User: The target is a DUF2642 domain-containing protein from Anaerobacillus, possibly just one domain of it: MNPLKKLKENSTSVSLELKIPYRGLTSVYGTILDIDEEKHSLLFYTVDFHVVEHFNLKDIDHITAGNQILSFIFVKD

The starting antibody Fv is: VH: QVQLVQSGAEVKKPGSSVKVSCKASGYSFSDYFLNWVRQAPGQGLEWMGRIFPKVDFTDYNGKFKGRVTITADKSTSTAYMELSSLRSEDTAVYYCARDIDPPGTSEYWGQGTLVTVSS VL: DIVMTQTPLSLPVTPGEPASISCRSSKSLLTSNGINLLYWYLQKPGQSPQLLIYQASNRASGVPDRFSGSGSGTDFTLKISRVEAEDVGVYYCAQRLEFPFTFGGGTKVEIK

Modelled complex:
């Protein structure tokens, strides 16, 4: 089972904890709209800014949804 | 300029369904959330749900227990809200509203559609 | 669901005088980023709602600077520094932190 797909399916708002700041924030709150498994990216609605943005999974440290934490492990290179 | 034009008023019997349309123009329809909000006569505002048309992503107010279905037709830039199993309490003005646009910092609302449910 | 409570329910005002509307939420609306997901709307008689204030304190496009929003967490205030005749209508606060998005019950502002 893909926990990321489960988060999207629940339509739950989540916090993305970022390795690289987005508009000065290391944490963005919003909704996962779509998952591109081939490109390893999210289409994400940021409530902080009311914009839709693509986030690469490699740039996300973890995702927090209520009491759940989803961390990513990426192979460098 | 951004416009949201809704379908006309409807009179419905209890137990039937209604489908309200919201035709958008003046912006990239598929790139913004479109919300549905209703207002019973003399009452406040109640959020029903939203759609992001690019990927047909929807969120619903669970109060309606699956009676509401929100869809979008990108080829006509038109969103639809269907409410089934109508009750007299569903008599309200139904609005579509596009989320605030960060560059313009504006939110755009349709003119509203009165749905009257009576026997 | 997050409950939004507005006071007063009715606010008769004299033109030129200030007005203040309170909104309280049953849960903090402050995100981990320090942004309050609290919004103010005005519905003028016979019109659709219009956004006045987003994220507690930012004026929407075209909103006069006599409107200001303040507060954080669970307690928020909309102020009109000098009420004008065109400011009559029903004011709603709303939260967008959690689904379902919810509105306050409204405050009717009218000229006395």
């Amino acid at each position: 089972m893909n926990p990321l797909k489960k988060l999207k399916e629940n339509s739950t708002s989540v916090s993305l904890e970022l390795k690289i700041p987005y508009r000065g924030l290391t944490s963005v709150y919003g909704t996962i709209l779509d998952i591109d498994e081939e490109k390893h990216s999210l289409l994400f609605y940021t409530v902080d800014f009311h914009v839709v943005e693509h986030f690469n999974l490699k740039d996300i440290d973890h995702i927090t949804a209520g009491n759940q934490i989803l961390s990513f492990i990426f192979v460098k290179d | 300029q951004v416009q949201l034009v809704q379908s006309g008023a409807e009179v419905k019997k209890p137990g039937s369904s209604v489908k309200v349309s919201c035709k958008a123009s003046g912006y990239s329809f598929s790139d913004y959330f479109l919300n549905w909000v209703r207002q019973a006569p003399g009452q406040g505002l109640e959020w029903m749900g939203r759609i992001f048309p690019k990927v047909d992503f929807t969120d619903y107010n669970g109060k309606f227990k699956g009676r509401v279905t929100i869809t979008a037709d990108k080829s006509t830039s038109t969103a639809y809200m269907e409410l089934s199993s109508l009750r007299s309490e569903d008599t309200a003005v139904y609005y579509c509203a596009r989320d605030i646009d960060p560059p313009g910092t504006s939110e755009y609302w349709g003119q509203g559609t009165l749905v009257t449910v009576s026997s | 669901d997050i409950v939004m409570t507005q006071t007063p329910l009715s606010l008769p005002v004299t033109p030129g005088e200030p007005a203040s509307i309170s909104c309280r939420s049953s849960k903090s609306l402050l995100t981990s980023n320090g942004i309050n997901l609290l919004y103010w709307y005005l519905q003028k008689p016979g019109q659709s709602p219009q956004l006045l204030i987003y994220q507690a304190s930012n004026r929407a496009s075209g909103v006069p600077d006599r409107f200001s929003g303040s507060g954080s967490g669970t307690d928020f205030t909309l102020k009109i520094s000098r009420v004008e005749a065109e400011d009559v209508g029903v004011y709603y606060c709303a939260q967008r932190l959690e689904f379902p998005f919810t509105f306050g019950g409204g405050t009717k502002v009218e000229i006395k």

Where does it sit?

Reply: Mainly on the target's strands and a neighboring loop. The heavy chain meets target Thr31, Leu33, Tyr45 and Val52, the light chain meets Ser27, Tyr29, Val47 and Asp48, and both reach His50. All structures and binding effects here come from computation, not experiment. H: and L: mark heavy and light chain residues, numbered sequentially along each chain; unprefixed residues are the target's.

User: The first round is H:F57G, in CDR-H2, where H:Phe57 rests against Thr31 and Leu33. What happens?

Reply: Predicted affinity falls sharply, and no reliable pose emerges. Glycine has no side chain to cover Leu33, and its flexibility may also loosen the loop.

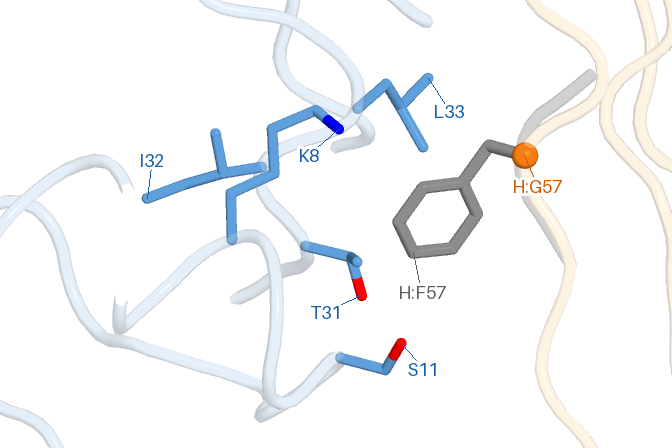
H:F57G, overlaid on the earlier pose near Thr31 and Leu33, with the old side chain gray, the new residue orange and target residues blue. Here and below, any dashes link polar atoms that lie close in one sampled model; some don't hold up in repeat predictions, and the text doesn't count them.

User: What about H:F57L, facing the same two residues?

Reply: This is predicted to weaken binding greatly, again with an uncertain pose. Leucine is hydrophobic too, so the flat shape of the ring probably matters.

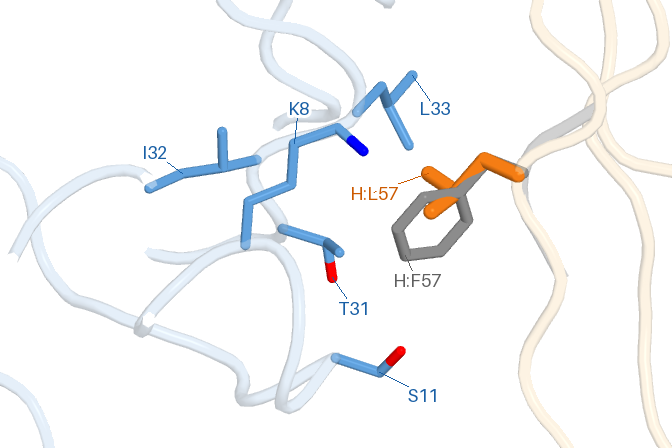
H:F57L, overlaid on the earlier pose near Thr31 and Leu33.

User: Next, H:F57A comes with L:L37I and L:Y39F in CDR-L1. L:Leu37 touches Tyr29 and Val47, while L:Tyr39 lies against His50 and hydrogen-bonds to it.

Reply: Predicted affinity decreases steeply, and the placement is unreliable. Losing the H:Phe57 ring could suffice, but the missing hydroxyl and altered branching may contribute.

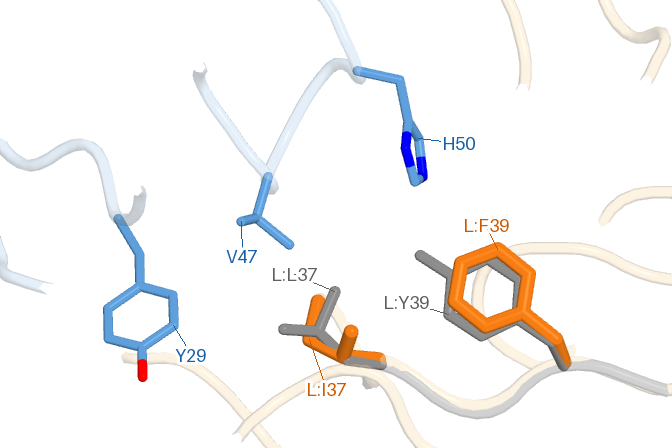
L:L37I and L:Y39F, overlaid on the earlier pose near Tyr29, Val47 and His50.

User: And H:F52L? H:Phe52, in CDR-H2, sits on Leu33 and Val52.

Reply: The change is predicted to diminish binding severely, leaving no trustworthy pose. Leucine likely fits this hydrophobic patch less well than a phenyl ring.

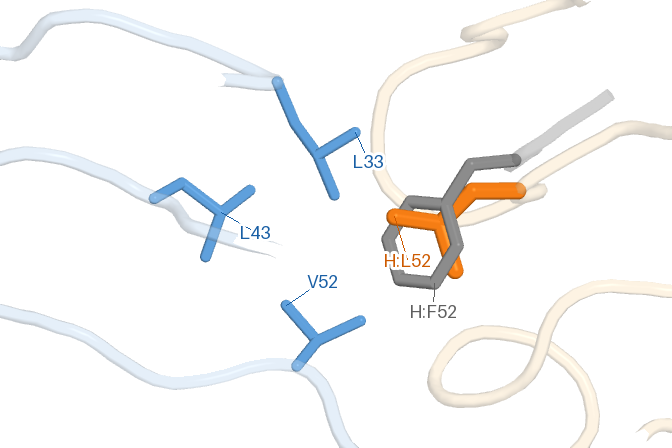
H:F52L beside Leu33, Leu43 and Val52.

User: How do H:K54Y, H:D56G and L:S32R fare? The two CDR-H2 residues have no lasting target contact, and L:Ser32 only grazes Ser15 and Ser27.

Reply: Predicted affinity falls. With the pose unresolved and so little contact beforehand, the contacts don't explain why.

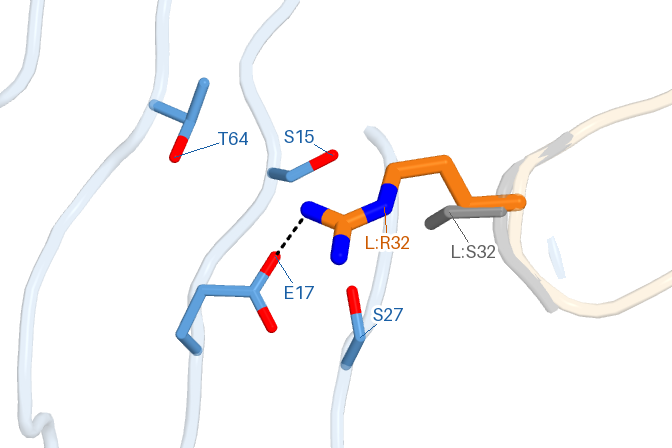
L:S32R beside Ser15, Glu17 and Ser27.

User: Now H:F52M, H:F57R and H:D59Y. The phenylalanines flank Leu33, while H:Asp59 makes no consistent contact.

Reply: Together they are predicted to weaken binding, and the geometry is uncertain. Replacing both rings with flexible chains plausibly hurts, though no single change can be blamed.

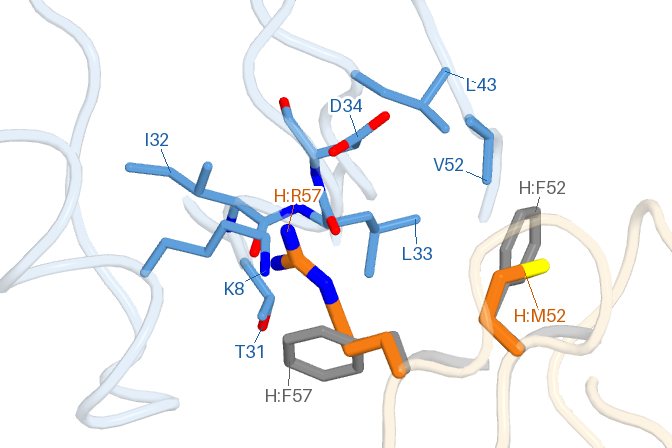
H:F52M and H:F57R, overlaid on the earlier pose near Thr31, Leu33 and Val52.

User: What of H:F52W, L:N33M and L:F99T? H:Phe52 covers Leu33 and Val52, L:Asn33 hydrogen-bonds to Asp48 and the Ser27 backbone, and L:Phe99 brushes Ser13.

Reply: Predicted affinity decreases, without a dependable pose. Tryptophan may be too bulky, and methionine cannot reproduce asparagine's hydrogen bonds, but the effects are inseparable.

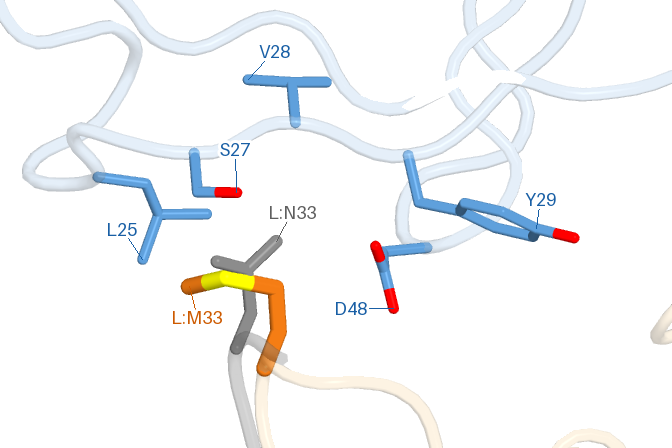
L:N33M beside Leu25, Ser27 and Asp48.

User: Then come H:F57H, L:T31S and L:S32P. H:Phe57 contacts Thr31 and Leu33, L:Thr31 leans on Tyr29, and L:Ser32 skims Ser15 and Ser27.

Reply: This combination is predicted to strengthen binding and becomes the baseline. H:His57 stays on Leu33, L:Ser31 lightly touches Tyr29 and Asp48, and L:Pro32 settles against Tyr29. L:Asn33 also packs against Asp48. Histidine preserves a flat ring, and proline may stiffen CDR-L1 while covering the tyrosine, but the credit belongs to the set.

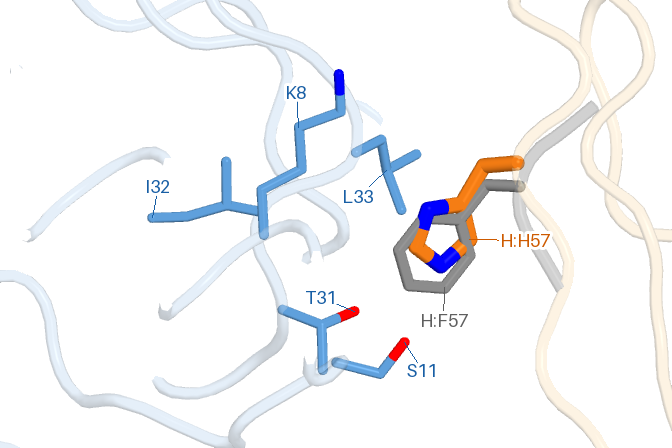
H:F57H beside Ser11, Thr31 and Leu33.

User: What does L:R96D do? L:Arg96, in CDR-L3, hardly reaches Val47.

Reply: Predicted affinity rises, so the change joins the baseline. L:Asp96 only grazes Val47 and His50. However, H:Asp99 gains a hydrogen bond to His50 and L:Phe99 meets Thr31, while H:Val55 leaves Leu33. The benefit looks indirect: a short acidic side chain may suit the surroundings of His50 better than a long basic one.

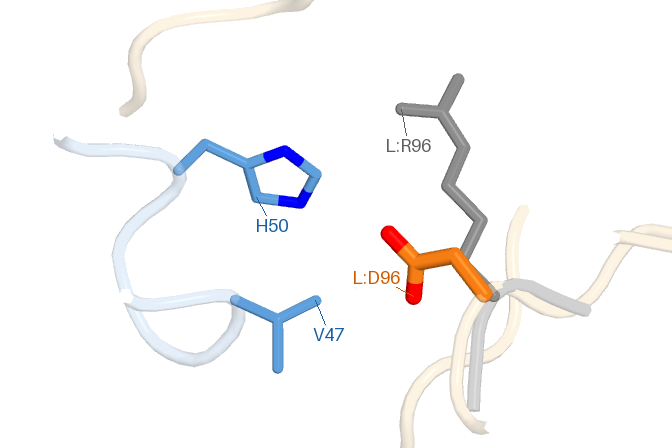
L:R96D beside Val47 and His50.

User: And H:P102I, in CDR-H3? In this baseline, H:Pro102 has only faint contact with Phe49 and His50.

Reply: Predicted affinity is essentially unchanged, and proline stays. H:Ile102 presses against both residues, and L:Asp96 hydrogen-bonds to His50. Perhaps the added contact merely offsets losing proline's rigidity.

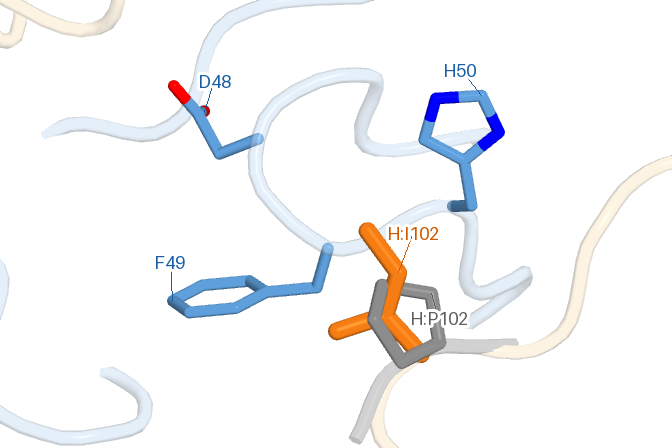
H:P102I beside Phe49 and His50.

User: How about L:Y39L? The tyrosine both packs against His50 and hydrogen-bonds to it.

Reply: It is predicted to diminish binding. L:Leu39 makes no lasting target contact, the L:Leu97 backbone loses its hydrogen bond to Tyr29, and L:Phe99 leaves Thr31. New contacts from H:Arg50 to Tyr45 and L:Asp96 to His50 don't compensate. Leucine apparently lacks the reach and polar tip needed here.

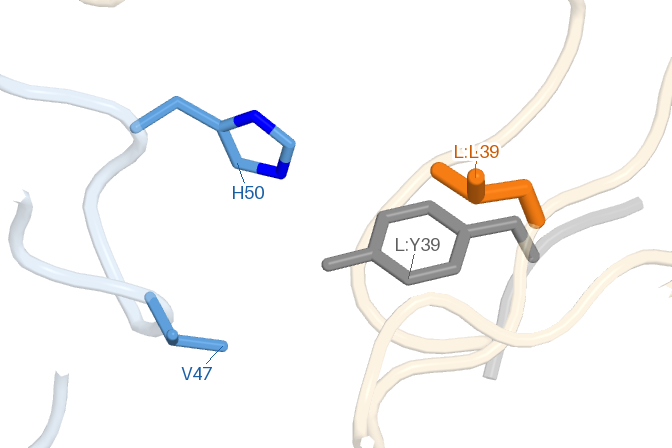
L:Y39L beside Val47 and His50.

User: Next is L:N33F. The asparagine touches Leu25 and hydrogen-bonds to Asp48 and the Ser27 backbone.

Reply: Predicted affinity falls a long way. L:Phe33 lies along Ser27, Val28 and Tyr29 but forms neither hydrogen bond. As with the earlier methionine, nonpolar bulk seems a poor substitute for an amide bridging two polar groups.

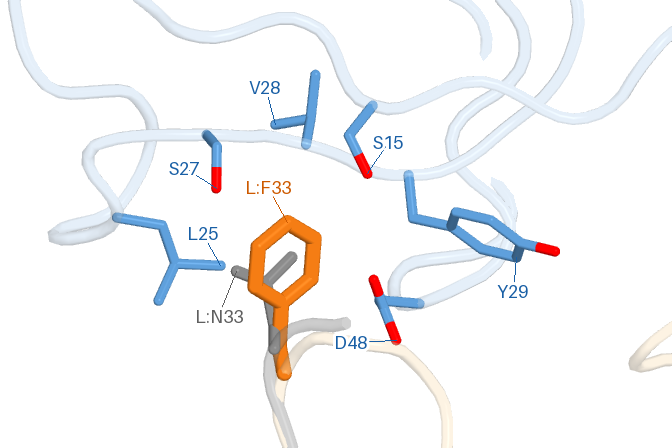
L:N33F beside Ser27, Val28, Tyr29 and Asp48.

User: What about L:L37Q, where leucine contacts Tyr29 and Val47?

Reply: Predicted affinity increases, and this becomes the baseline. L:Gln37 gives up Tyr29, keeps Val47 and hydrogen-bonds to Asp48. Elsewhere, H:Val55 returns to Leu33 and H:His57 hydrogen-bonds to Ser11, while L:Phe99 loses its packing on Thr31. Glutamine likely suits this mixed surface, offering methylenes to the valine and an amide to the carboxylate.

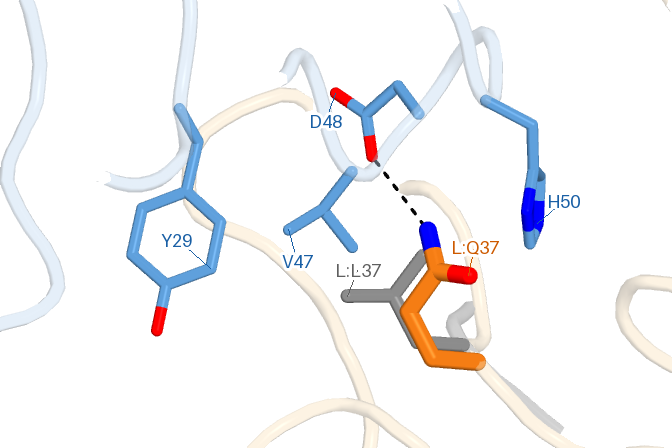
L:L37Q beside Tyr29, Val47 and Asp48.

User: Now H:S28T, H:H57F and L:F99P. H:Ser28, in CDR-H1, has no regular contact, H:His57 engages Ser11 and Leu33, and L:Phe99 brushes Ser11 and Thr31.

Reply: Predicted affinity holds about level, and the baseline stands. H:Phe57 covers Thr31 and Leu33 without the Ser11 bond, H:Thr28 stays clear, and L:Pro99 grazes Ser13. H:Asp99 packs against Tyr45, while L:Tyr39 loses packing on His50. Either ring seems acceptable at H:57, hinting that the earlier gain involving histidine may owe more to CDR-L1.

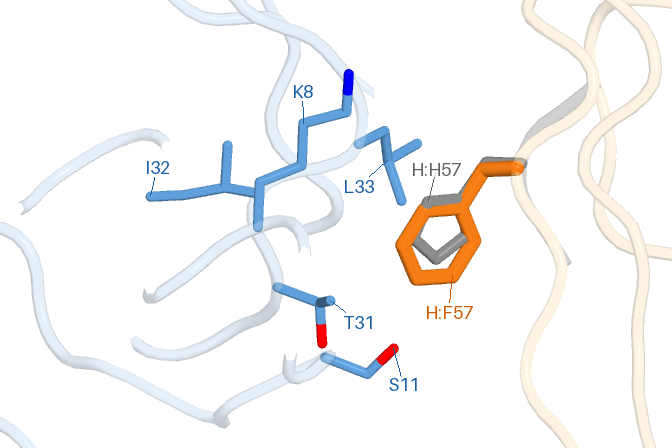
H:H57F beside Ser11, Thr31 and Leu33.

User: How do H:I100D, H:P102L and L:F99Y do? H:Ile100 rests on His50, H:Pro102 now sits on His50 and Val51, and L:Phe99 skims Ser11 and Thr31.

Reply: They are predicted to weaken binding. H:Asp100 only brushes Phe49 and His50, as L:Tyr99 does Thr31 and Tyr45. H:Leu102 contacts Phe49 and His50, with backbone hydrogen bonds to Arg23 and Phe49, and H:Phe33 reaches Val52. But the H:Asp99 bond to Tyr45, the H:His57 bond to Ser11 and the H:Val55 contact with Leu33 disappear. Losing isoleucine's cover over His50 is one possible cause, untested alone.

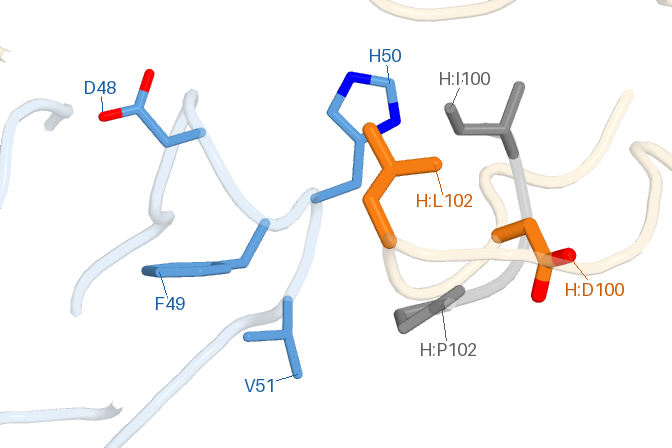
H:I100D and H:P102L beside Phe49, His50 and Val51.

User: And H:F33Y, L:Y39F and L:L97W? H:Phe33 lies on Leu33 and Tyr45, L:Tyr39 hydrogen-bonds to His50, and L:Leu97 holds Tyr29 through packing and a backbone hydrogen bond.

Reply: Predicted affinity decreases markedly. H:Tyr33 keeps both contacts, but L:Phe39 touches His50 without bonding, and L:Trp97 abandons Tyr29 for Val47. L:Asn33 gains packing on Asp48, while L:Gln37 loses its bond there and H:Phe52 loses contact with Leu43. The broken light chain hydrogen bonds are the likeliest cause, though no change is isolated.

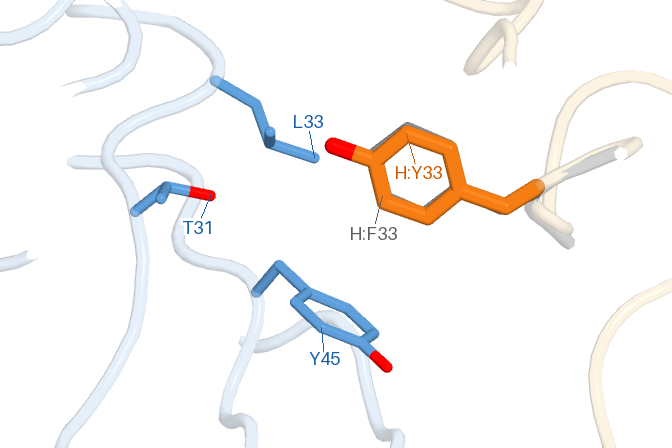
H:F33Y beside Thr31, Leu33 and Tyr45.

User: Which design comes out best overall?

Reply: The one carrying H:F57H, L:T31S, L:S32P, L:L37Q and L:R96D. Its predicted affinity is far above the start's, and its modelled interface is confident. Its sequence is: VH: QVQLVQSGAEVKKPGSSVKVSCKASGYSFSDYFLNWVRQAPGQGLEWMGRIFPKVDHTDYNGKFKGRVTITADKSTSTAYMELSSLRSEDTAVYYCARDIDPPGTSEYWGQGTLVTVSS VL: DIVMTQTPLSLPVTPGEPASISCRSSKSLLSPNGINQLYWYLQKPGQSPQLLIYQASNRASGVPDRFSGSGSGTDFTLKISRVEAEDVGVYYCAQDLEFPFTFGGGTKVEIK

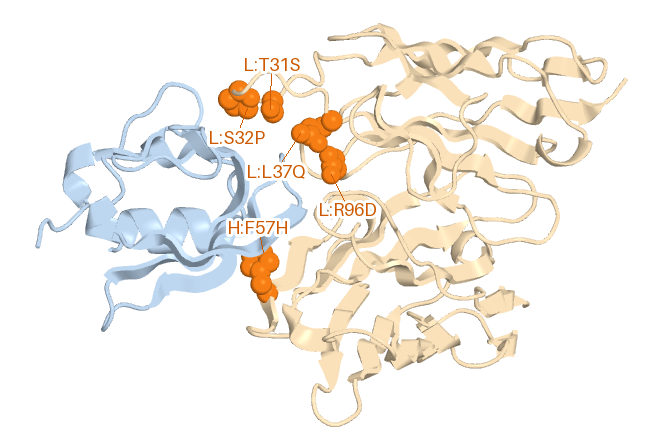
The whole final complex, with the target pale blue, the binder pale orange and side chains that differ from the start as orange spheres.

User: So what does this target want from a binder?

Reply: The predictions favor rings around Leu33 and hydrogen bonds around Asp48 and His50. The hydrophobic patch of Leu33, Leu43, Tyr45 and Val52 takes H:Phe33, H:Phe52 and H:Val55, plus histidine or phenylalanine at H:57. Asp48 takes neutral hydrogen-bond donors: L:Asn33, L:Gln37 and L:Ser31, with L:Gln55 reaching its backbone. His50 pairs with L:Tyr39 and H:Asp99, under nonpolar cover from H:Ile100 and H:Pro102, and aspartate is preferred to arginine nearby at L:96. Tyr29 is held by L:Pro32 and L:Leu97.

The predictions argue against replacing the rings at H:52 and H:57 with small or aliphatic residues, or trading the hydrogen bonds of L:Asn33 and L:Tyr39 for nonpolar side chains. Extra contact alone, as at H:102, need not improve predicted binding.